# Minibinder variants against a Chlorobiales glutaredoxin domain

The target is a glutaredoxin domain-containing protein from Chlorobiales.

Target sequence: MDRKIVMYSTTWCPDCHRTERILNEQKIAFEKVDIEAEPAAAEIVMKHANGKRVVPTLVWNEQGSEKVLLNPRPAQLLEALGVA

Starting minibinder: SEEDEENDVEPPPGPLTEEDFKEMAEIAAMVFLEAKKKGEKEAKRILRKMRRYVRKRGGEYAELLLKILDDEELLEALGKALQ

In silico complex, binder last:
């Protein structure tokens, strides 16, 4: 799968690290963006999350549609990515 | 602090499970060790953020994880053991 996934995260967020671990285990490529280091990234997340800094948040395009996962549980993540 | 509160991140909904607790204790220890490399002030800042985050998750295992986050010696020992 060659999706260009962006994962909005923080360096200390436990659920972000768990999500990263899952993506790595599934060999799914992603770009990790620290919303504390990049204010513009925090604004992007807040636009998707009704003004809240939700992490992890995953965004990618699939067949011309933008897909967004807001702080998904592991099962939701795997299902959305077609591996469960 | 009010700055930390204003910039709070929102965790996934639902309480921590036992499986969450075990993995997140390991993650917290590793994150703490990395933060300590940058200094004690940074380590304290990161712990405050993690505690606030875990508190929002809630549940029995969140309370256990908060106790671990309050024990810097345990975090350091666990993080070193995971290296």
């Amino acid at each position: 799968m060659d999706r260009k996934i962006v994962m909005y995260s923080t360096t200390w967020c436990p659920d972000c690290h768990r999500t990263e671990r899952i993506l790595n285990e599934q060999k799914i490529a992603f770009e990790k963006v620290d919303i504390e280091a990049e204010p513009a990234a925090a604004e992007i997340v807040m636009k998707h999350a009704n003004g809240k800094r939700v992490v992890p948040t995953l965004v990618w395009n699939e067949q011309g549609s933008e897909k967004v996962l807001l702080n998904p549980r592991p099962a939701q993540l795997l299902e959305a990515l077609g591996v469960a | 602090s009010e700055e930390d509160e204003e910039n709070d991140v929102e965790p996934p909904p639902g309480p921590l499970t036992e499986e969450d607790f075990k993995e997140m204790a390991e993650i917290a220890a590793m994150v703490f060790l990395e933060a300590k490399k940058k200094g004690e002030k940074e380590a304290k800042r990161i712990l405050r953020k993690m505690r606030r985050y875990v508190r929002k998750r809630g549940g029995e295992y969140a309370e256990l994880l908060l106790k671990i986050l309050d024990d810097e010696e345990l975090l350091e020992a666990l993080g070193k053991a995971l290296q």

All structures and effects on binding described here are computed, and none has been tested by experiment.

## The binder's loop and the adjoining helices

The first variant carries Pro12Ala, in the binder loop between helices 1 and 2, where the proline rests against the target's Asp15 and Asn71. The substitution is predicted to be tolerated, and the starting design remains the baseline for comparison. Alanine only grazes those two residues, and the backbone of binder Pro11 loses its hydrogen bond to target Asn71, so these contacts seem to contribute little.

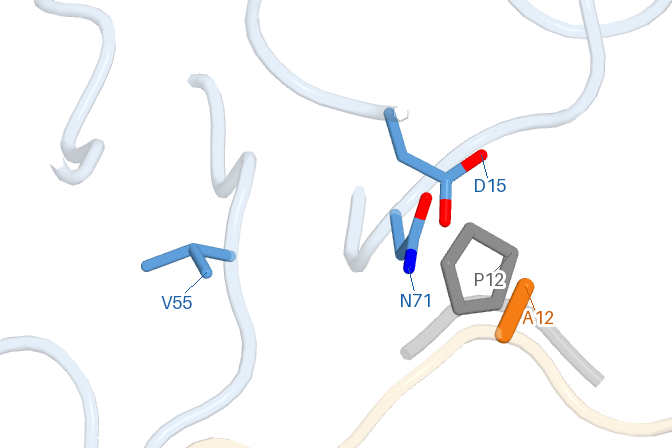
Pro12Ala beside target Asp15, Val55 and Asn71, with the old side chain in gray, the new one in orange and target residues in blue. Only one of the repeated predictions is pictured each time, with dashes for its possible hydrogen bonds; the description keeps to bonds found in a majority of the models.

In the same loop, Val9Asp replaces a valine that packs against the target's Trp12, Arg53 and Val55. The result is a large predicted loss. The aspartate finds no lasting partner, binder Glu10 loses its contact with target Lys52 and its backbone hydrogen bond to target Arg53, and binder Pro11 lets go of target Asn71. A carboxylate is probably too costly to bury against this largely nonpolar patch, even with an arginine nearby.

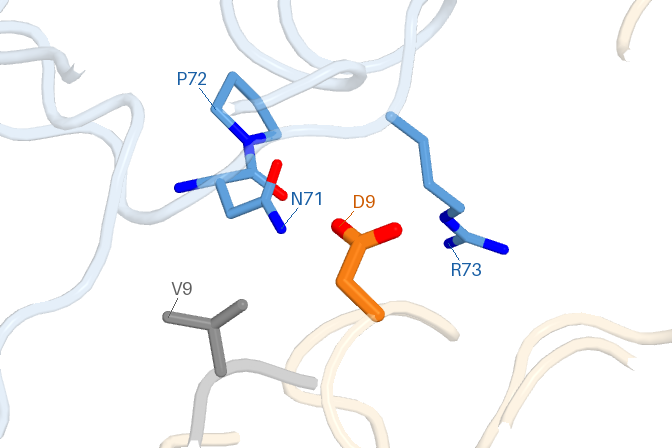
Val9Asp, with the old binder superimposed on the new pose and target Asn71, Pro72 and Arg73 drawn.

Val9Trp puts a large aromatic ring in place of that valine, against target Trp12, Arg53 and Val55. This variant ranks lower than the baseline. Tryptophan keeps those partners and also reaches target Thr10, Ile35 and Glu36, while binder Asp8 gains a salt bridge to target Arg53. However, binder Asn7 and Glu10 both lose their hydrogen bonds to that arginine. The ring apparently makes its extra contacts at the expense of the loop's fit.

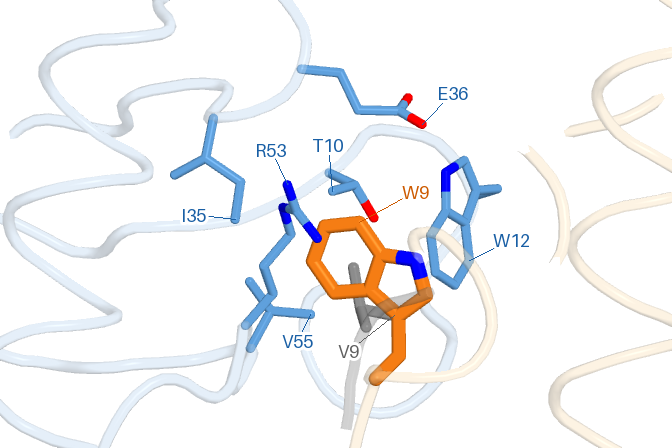
Val9Trp among target Thr10, Trp12, Ile35, Glu36, Arg53 and Val55.

On binder helix 2, Glu23Gln neutralizes a side chain that lies against target Arg18 and Arg21 and forms salt bridges with both. The ranking is essentially unchanged. Glutamine hardly reaches either arginine, which suggests that these bridges bring little net benefit, as is common for ion pairs that compete with water.

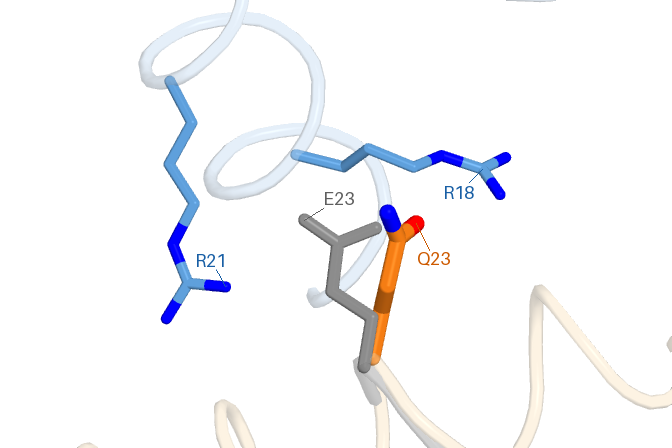
Glu23Gln with target Arg18 and Arg21.

Back in the loop, Glu10Pro alters a residue that leans on target Lys52 and Val54 and makes backbone-to-backbone hydrogen bonds with target Arg53 and Val55. It is predicted to weaken binding greatly. Proline holds no stable contact and the binder shifts, with its Asn7 losing the hydrogen bond to target Arg53 and its Val9 leaving target Trp12 and Arg53. Proline lacks the amide hydrogen used in backbone pairing, a likely cause, though losing the glutamate side chain may matter too.

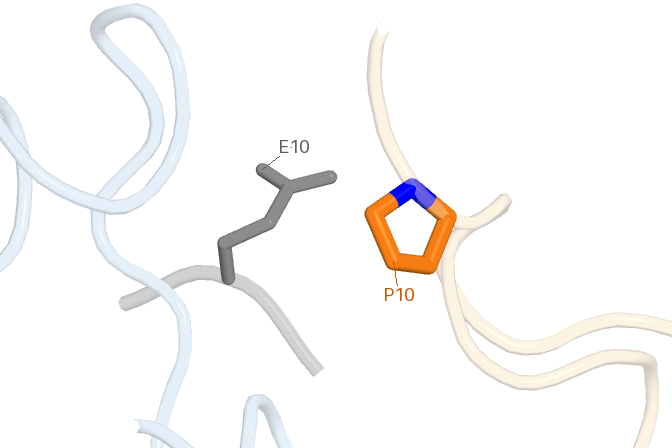
Glu10Pro, with the old binder overlaid on the new pose and no target residue near enough to draw.

Pro12Gly removes the binder ring that sits against target Asp15 and Asn71. Predicted binding stays about level. Glycine just brushes Asn71, and binder Pro11 again loses its hydrogen bond to that residue. Taken with the alanine result, this implies that neither the proline's packing nor its stiffness is essential.

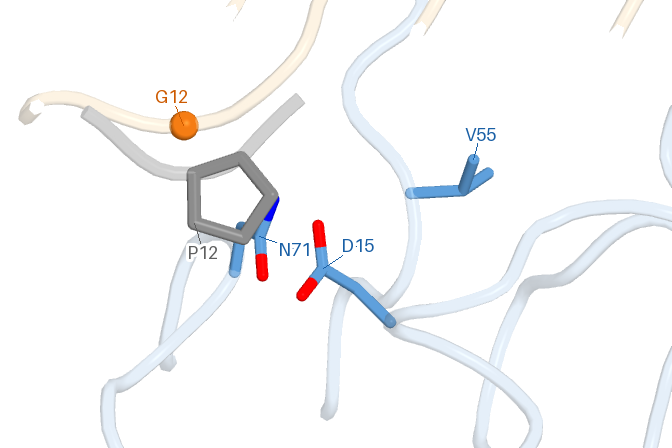
Pro12Gly near target Asp15, Val55 and Asn71.

In binder helix 1, Asn7Gln lengthens an amide side chain that touches target Arg53 and hydrogen-bonds to it. The variant ranks alongside the baseline. Glutamine keeps the packing without the hydrogen bond, so that bond alone appears dispensable.

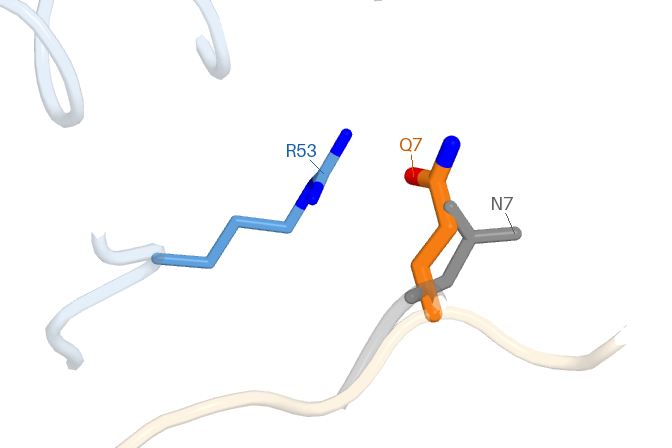
Asn7Gln next to target Arg53.

Ile27Val shortens a helix 2 residue that lies on the target's Pro14 and His17. There is no clear predicted gain or loss. Valine reaches both partners, and a smaller branched hydrophobe seems sufficient to cover them.

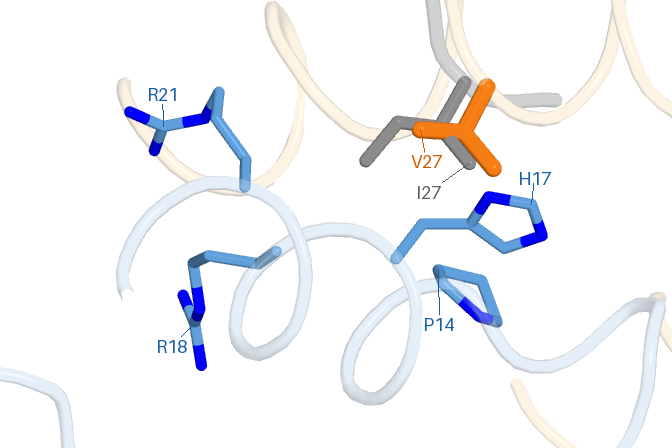
Ile27Val with target Pro14, His17, Arg18 and Arg21.

Val9Pro returns to the loop valine that meets target Trp12, Arg53 and Val55. This substitution is predicted to be tolerated. Proline retains Trp12 and Val55, although the binder's Glu10, Pro11 and Met24 lose contacts with target Val54, Asn71 and Asp15, respectively. Set beside aspartate and tryptophan, proline suggests that the position needs something compact and nonpolar. The baseline is still the starting design.

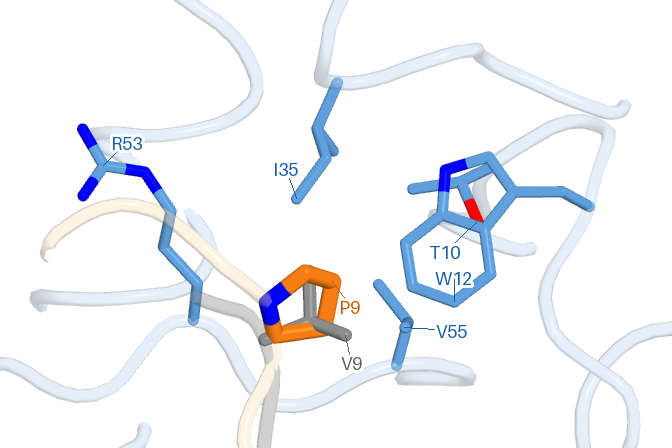
Val9Pro amid target Thr10, Trp12, Ile35, Arg53 and Val55.

## Helix 3 and the target's Trp12

Ile46Val takes one carbon from a binder helix 3 side chain that packs against target Trp12. It is predicted to strengthen binding, and Val46 enters the baseline. Valine still touches the tryptophan, while binder Val9 loses contact with target Arg53 and binder Met24 with target Asp15. The smaller residue may let the helix settle more comfortably on the ring, but the contacts do not explain the gain.

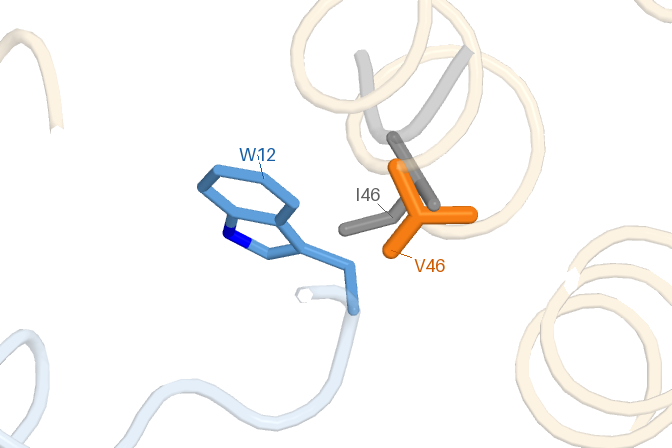
Ile46Val beside target Trp12.

Further along the helix, Tyr53Glu replaces a binder ring that covers target Trp12, Cys13 and Pro14 and hydrogen-bonds to target Asp15. The variant ranks far lower. Glutamate makes only glancing contact with Trp12, and the disruption spreads: binder Asn7 and Glu10 lose hydrogen bonds to target Arg53, and binder Glu23 its salt bridge to target Arg18. The tyrosine probably acts as an anchor, offering a broad nonpolar face and a hydroxyl donor. Glutamate supplies neither and may be repelled by the target's aspartate.

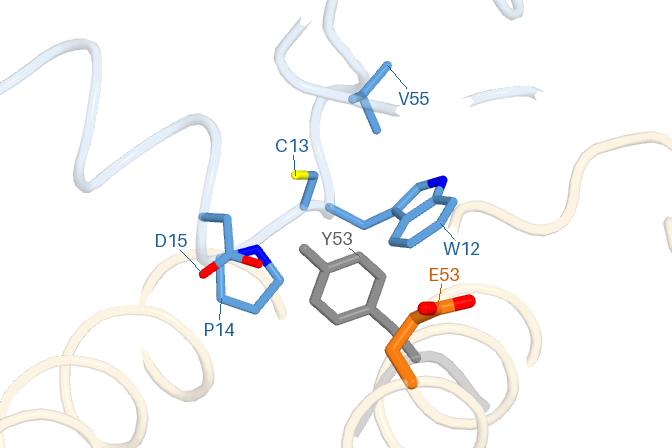
Tyr53Glu with target Trp12, Cys13, Pro14, Asp15 and Val55.

## The loop and the charged side chains

Pro12Ala is now made in the Val46 baseline, where the binder's proline still contacts target Asp15 and Asn71. The ranking hardly moves, and proline stays. As before, alanine scarcely reaches either residue, consistent with a peripheral role for this position.

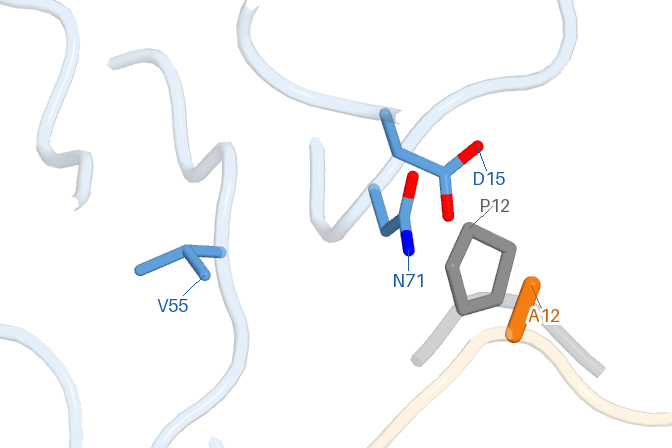
Pro12Ala in the Val46 background, near target Asp15, Val55 and Asn71.

Glu23Lys reverses the charge of the helix 2 residue that, in this baseline, rests on target Arg18 and pairs with both Arg18 and Arg21. The substitution is predicted to be advantageous and is carried forward with Val46. Lysine only skims Arg18. Elsewhere, binder Tyr53 gains a hydrogen bond to target Asn71, while binder Glu10 and Pro12 come away from target Val54 and Asp15, respectively.

Charge alone would argue against a lysine beside two arginines. Glutamine has already suggested that the bridges are expendable, and a small resettling of the interface may supply the benefit, but the lysine's own contacts do not account for it.

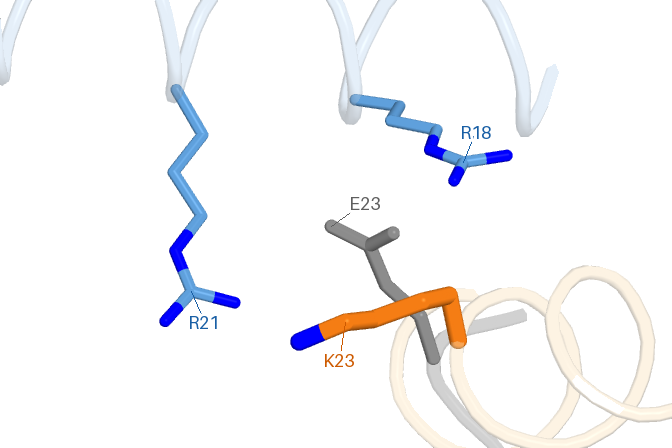
Glu23Lys opposite target Arg18 and Arg21.

Glu10Tyr places an aromatic residue at the loop position that now touches target Lys52 and pairs with the backbone of target Arg53. It is predicted to be severely damaging. The binder cannot be placed reliably on the target, so there are no new contacts to interpret. Because tyrosine keeps the amide hydrogen that proline lacks, the two results together suggest that the glutamate side chain matters, perhaps through its shape or its charge near those basic residues.

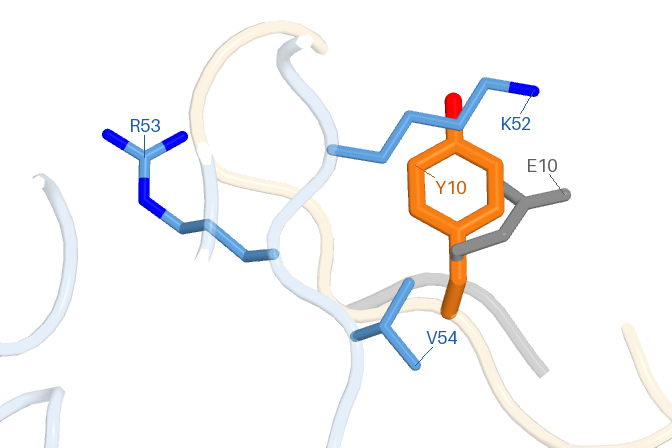
Glu10Tyr with target Lys52, Arg53 and Val54.

On helix 3, Lys49Gly strips away a side chain that lies along target Trp12 and forms a salt bridge with target Glu36. A large predicted loss follows. Glycine is almost out of reach of both. Binder Val31 trades target Trp12 for Thr11, binder Ile27 trades target Arg18 for Trp12, and binder Asp20 loses its bridge to that arginine. Lysine likely serves twice, through its hydrocarbon stem and its charged tip, and glycine may also destabilize the helix.

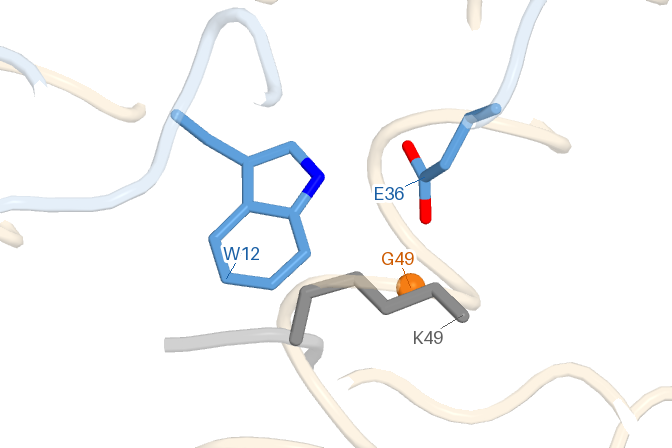
Lys49Gly beside target Trp12 and Glu36.

One helical turn away, Arg45Glu reverses another binder charge that pairs with target Glu36 in the baseline. This variant ranks much lower. The new glutamate has no persistent target contact, and the other contacts are preserved, which points to a local cause: attraction to Glu36 has probably become repulsion. Compared with binder position 23, this shows how differently two salt-bridging residues can respond to charge reversal.

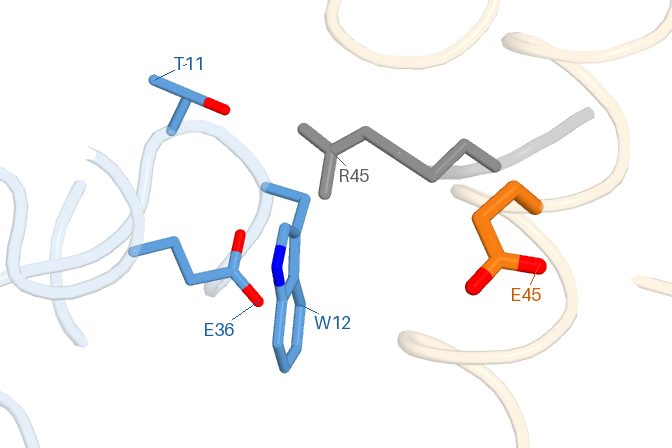
Arg45Glu near target Thr11, Trp12 and Glu36.

## Helices 2 and 1

Asp20Ser removes the helix 2 carboxylate that forms a salt bridge with target Arg18. It is predicted to weaken binding, though less severely than the two preceding substitutions. Serine makes only marginal contact with the arginine. Binder Asp20 thus seems a more useful partner for it than Glu23 in the earlier designs.

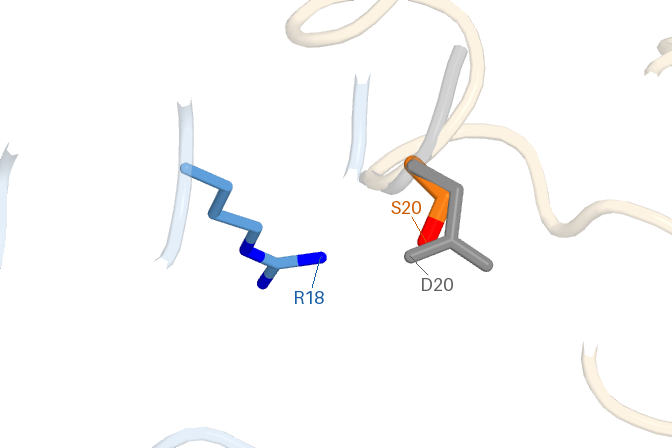
Asp20Ser with target Arg18.

Met24Tyr introduces a ring and a hydroxyl where the binder's methionine rests on target Pro14. The variant ranks higher, and Tyr24 joins Val46 and Lys23 in the baseline. Tyrosine packs against both target Pro14 and Asp15 and hydrogen-bonds to the aspartate. Binder Val9 also regains target Arg53, and binder Lys23 settles against target Arg18. The likely advantage is that one side chain suits two neighbors, with an aromatic face for the proline and a donor for the carboxylate.

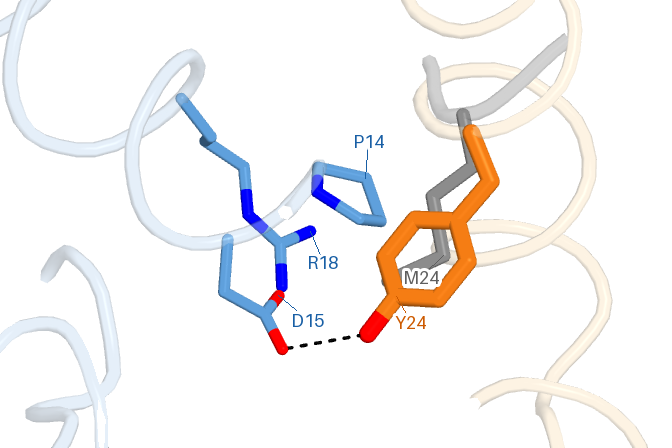
Met24Tyr alongside target Pro14, Asp15 and Arg18.

Asn7Gln is made again in this baseline, where the helix 1 asparagine still touches and hydrogen-bonds to target Arg53. Predicted binding is about the same, so asparagine is retained. Glutamine once more preserves only the packing, reinforcing the inference that this hydrogen bond adds little.

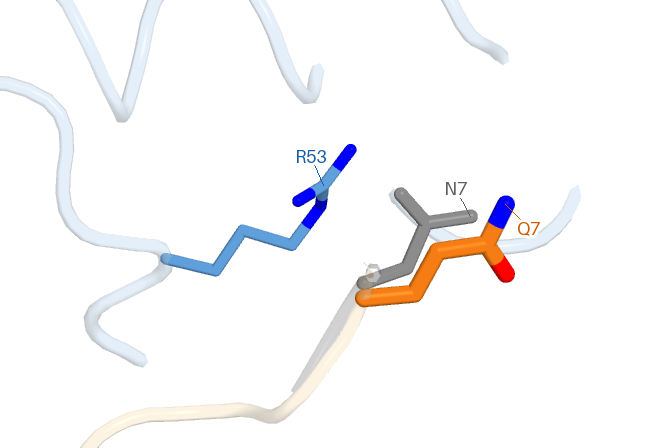
Asn7Gln in the updated baseline, beside target Arg53.

## The whole interface

The best design combines Glu23Lys, Met24Tyr and Ile46Val. It ranks far higher than the start, and its interface is predicted with confidence.

Final sequence: SEEDEENDVEPPPGPLTEEDFKKYAEIAAMVFLEAKKKGEKEAKRVLRKMRRYVRKRGGEYAELLLKILDDEELLEALGKALQ

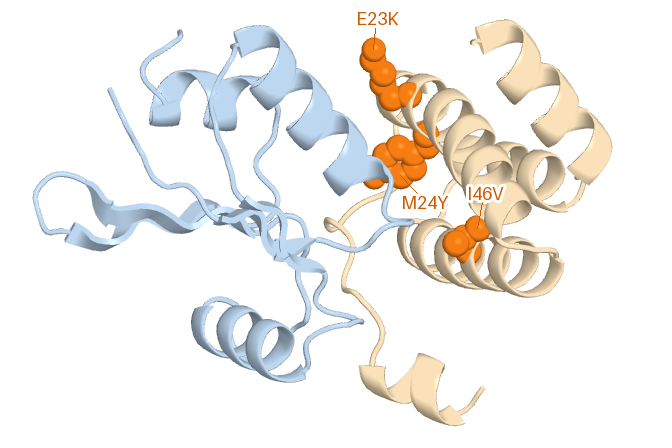
The final complex, with the target in pale blue, the binder in pale orange and the side chains that differ from the start as orange spheres.

The predictions favor a binder that covers the target's Trp12 to Asp15 segment with well-fitted nonpolar surface. Binder Val31, Val46, Met50 and the stem of Lys49 gather around the tryptophan, with valine preferred to isoleucine at 46. Binder Tyr24 and Tyr53 each lie on target Pro14 and hydrogen-bond to target Asp15, while either isoleucine or valine serves at binder position 27. In the binder's loop, the preference is for a compact nonpolar residue at 9 and for glutamate at 10, whose backbone pairs with target Arg53.

Around this core, the predictions favor basic residues at binder positions 45 and 49, facing target Glu36, and aspartate at 20, facing target Arg18. Binder position 23 does better with lysine than with glutamate, and positions 7 and 12 tolerate the substitutions tried. The changes to avoid in the binder are an acid or a bulky ring at 9, proline or tyrosine at 10, serine at 20, an acid at 45 or 53, and glycine at 49.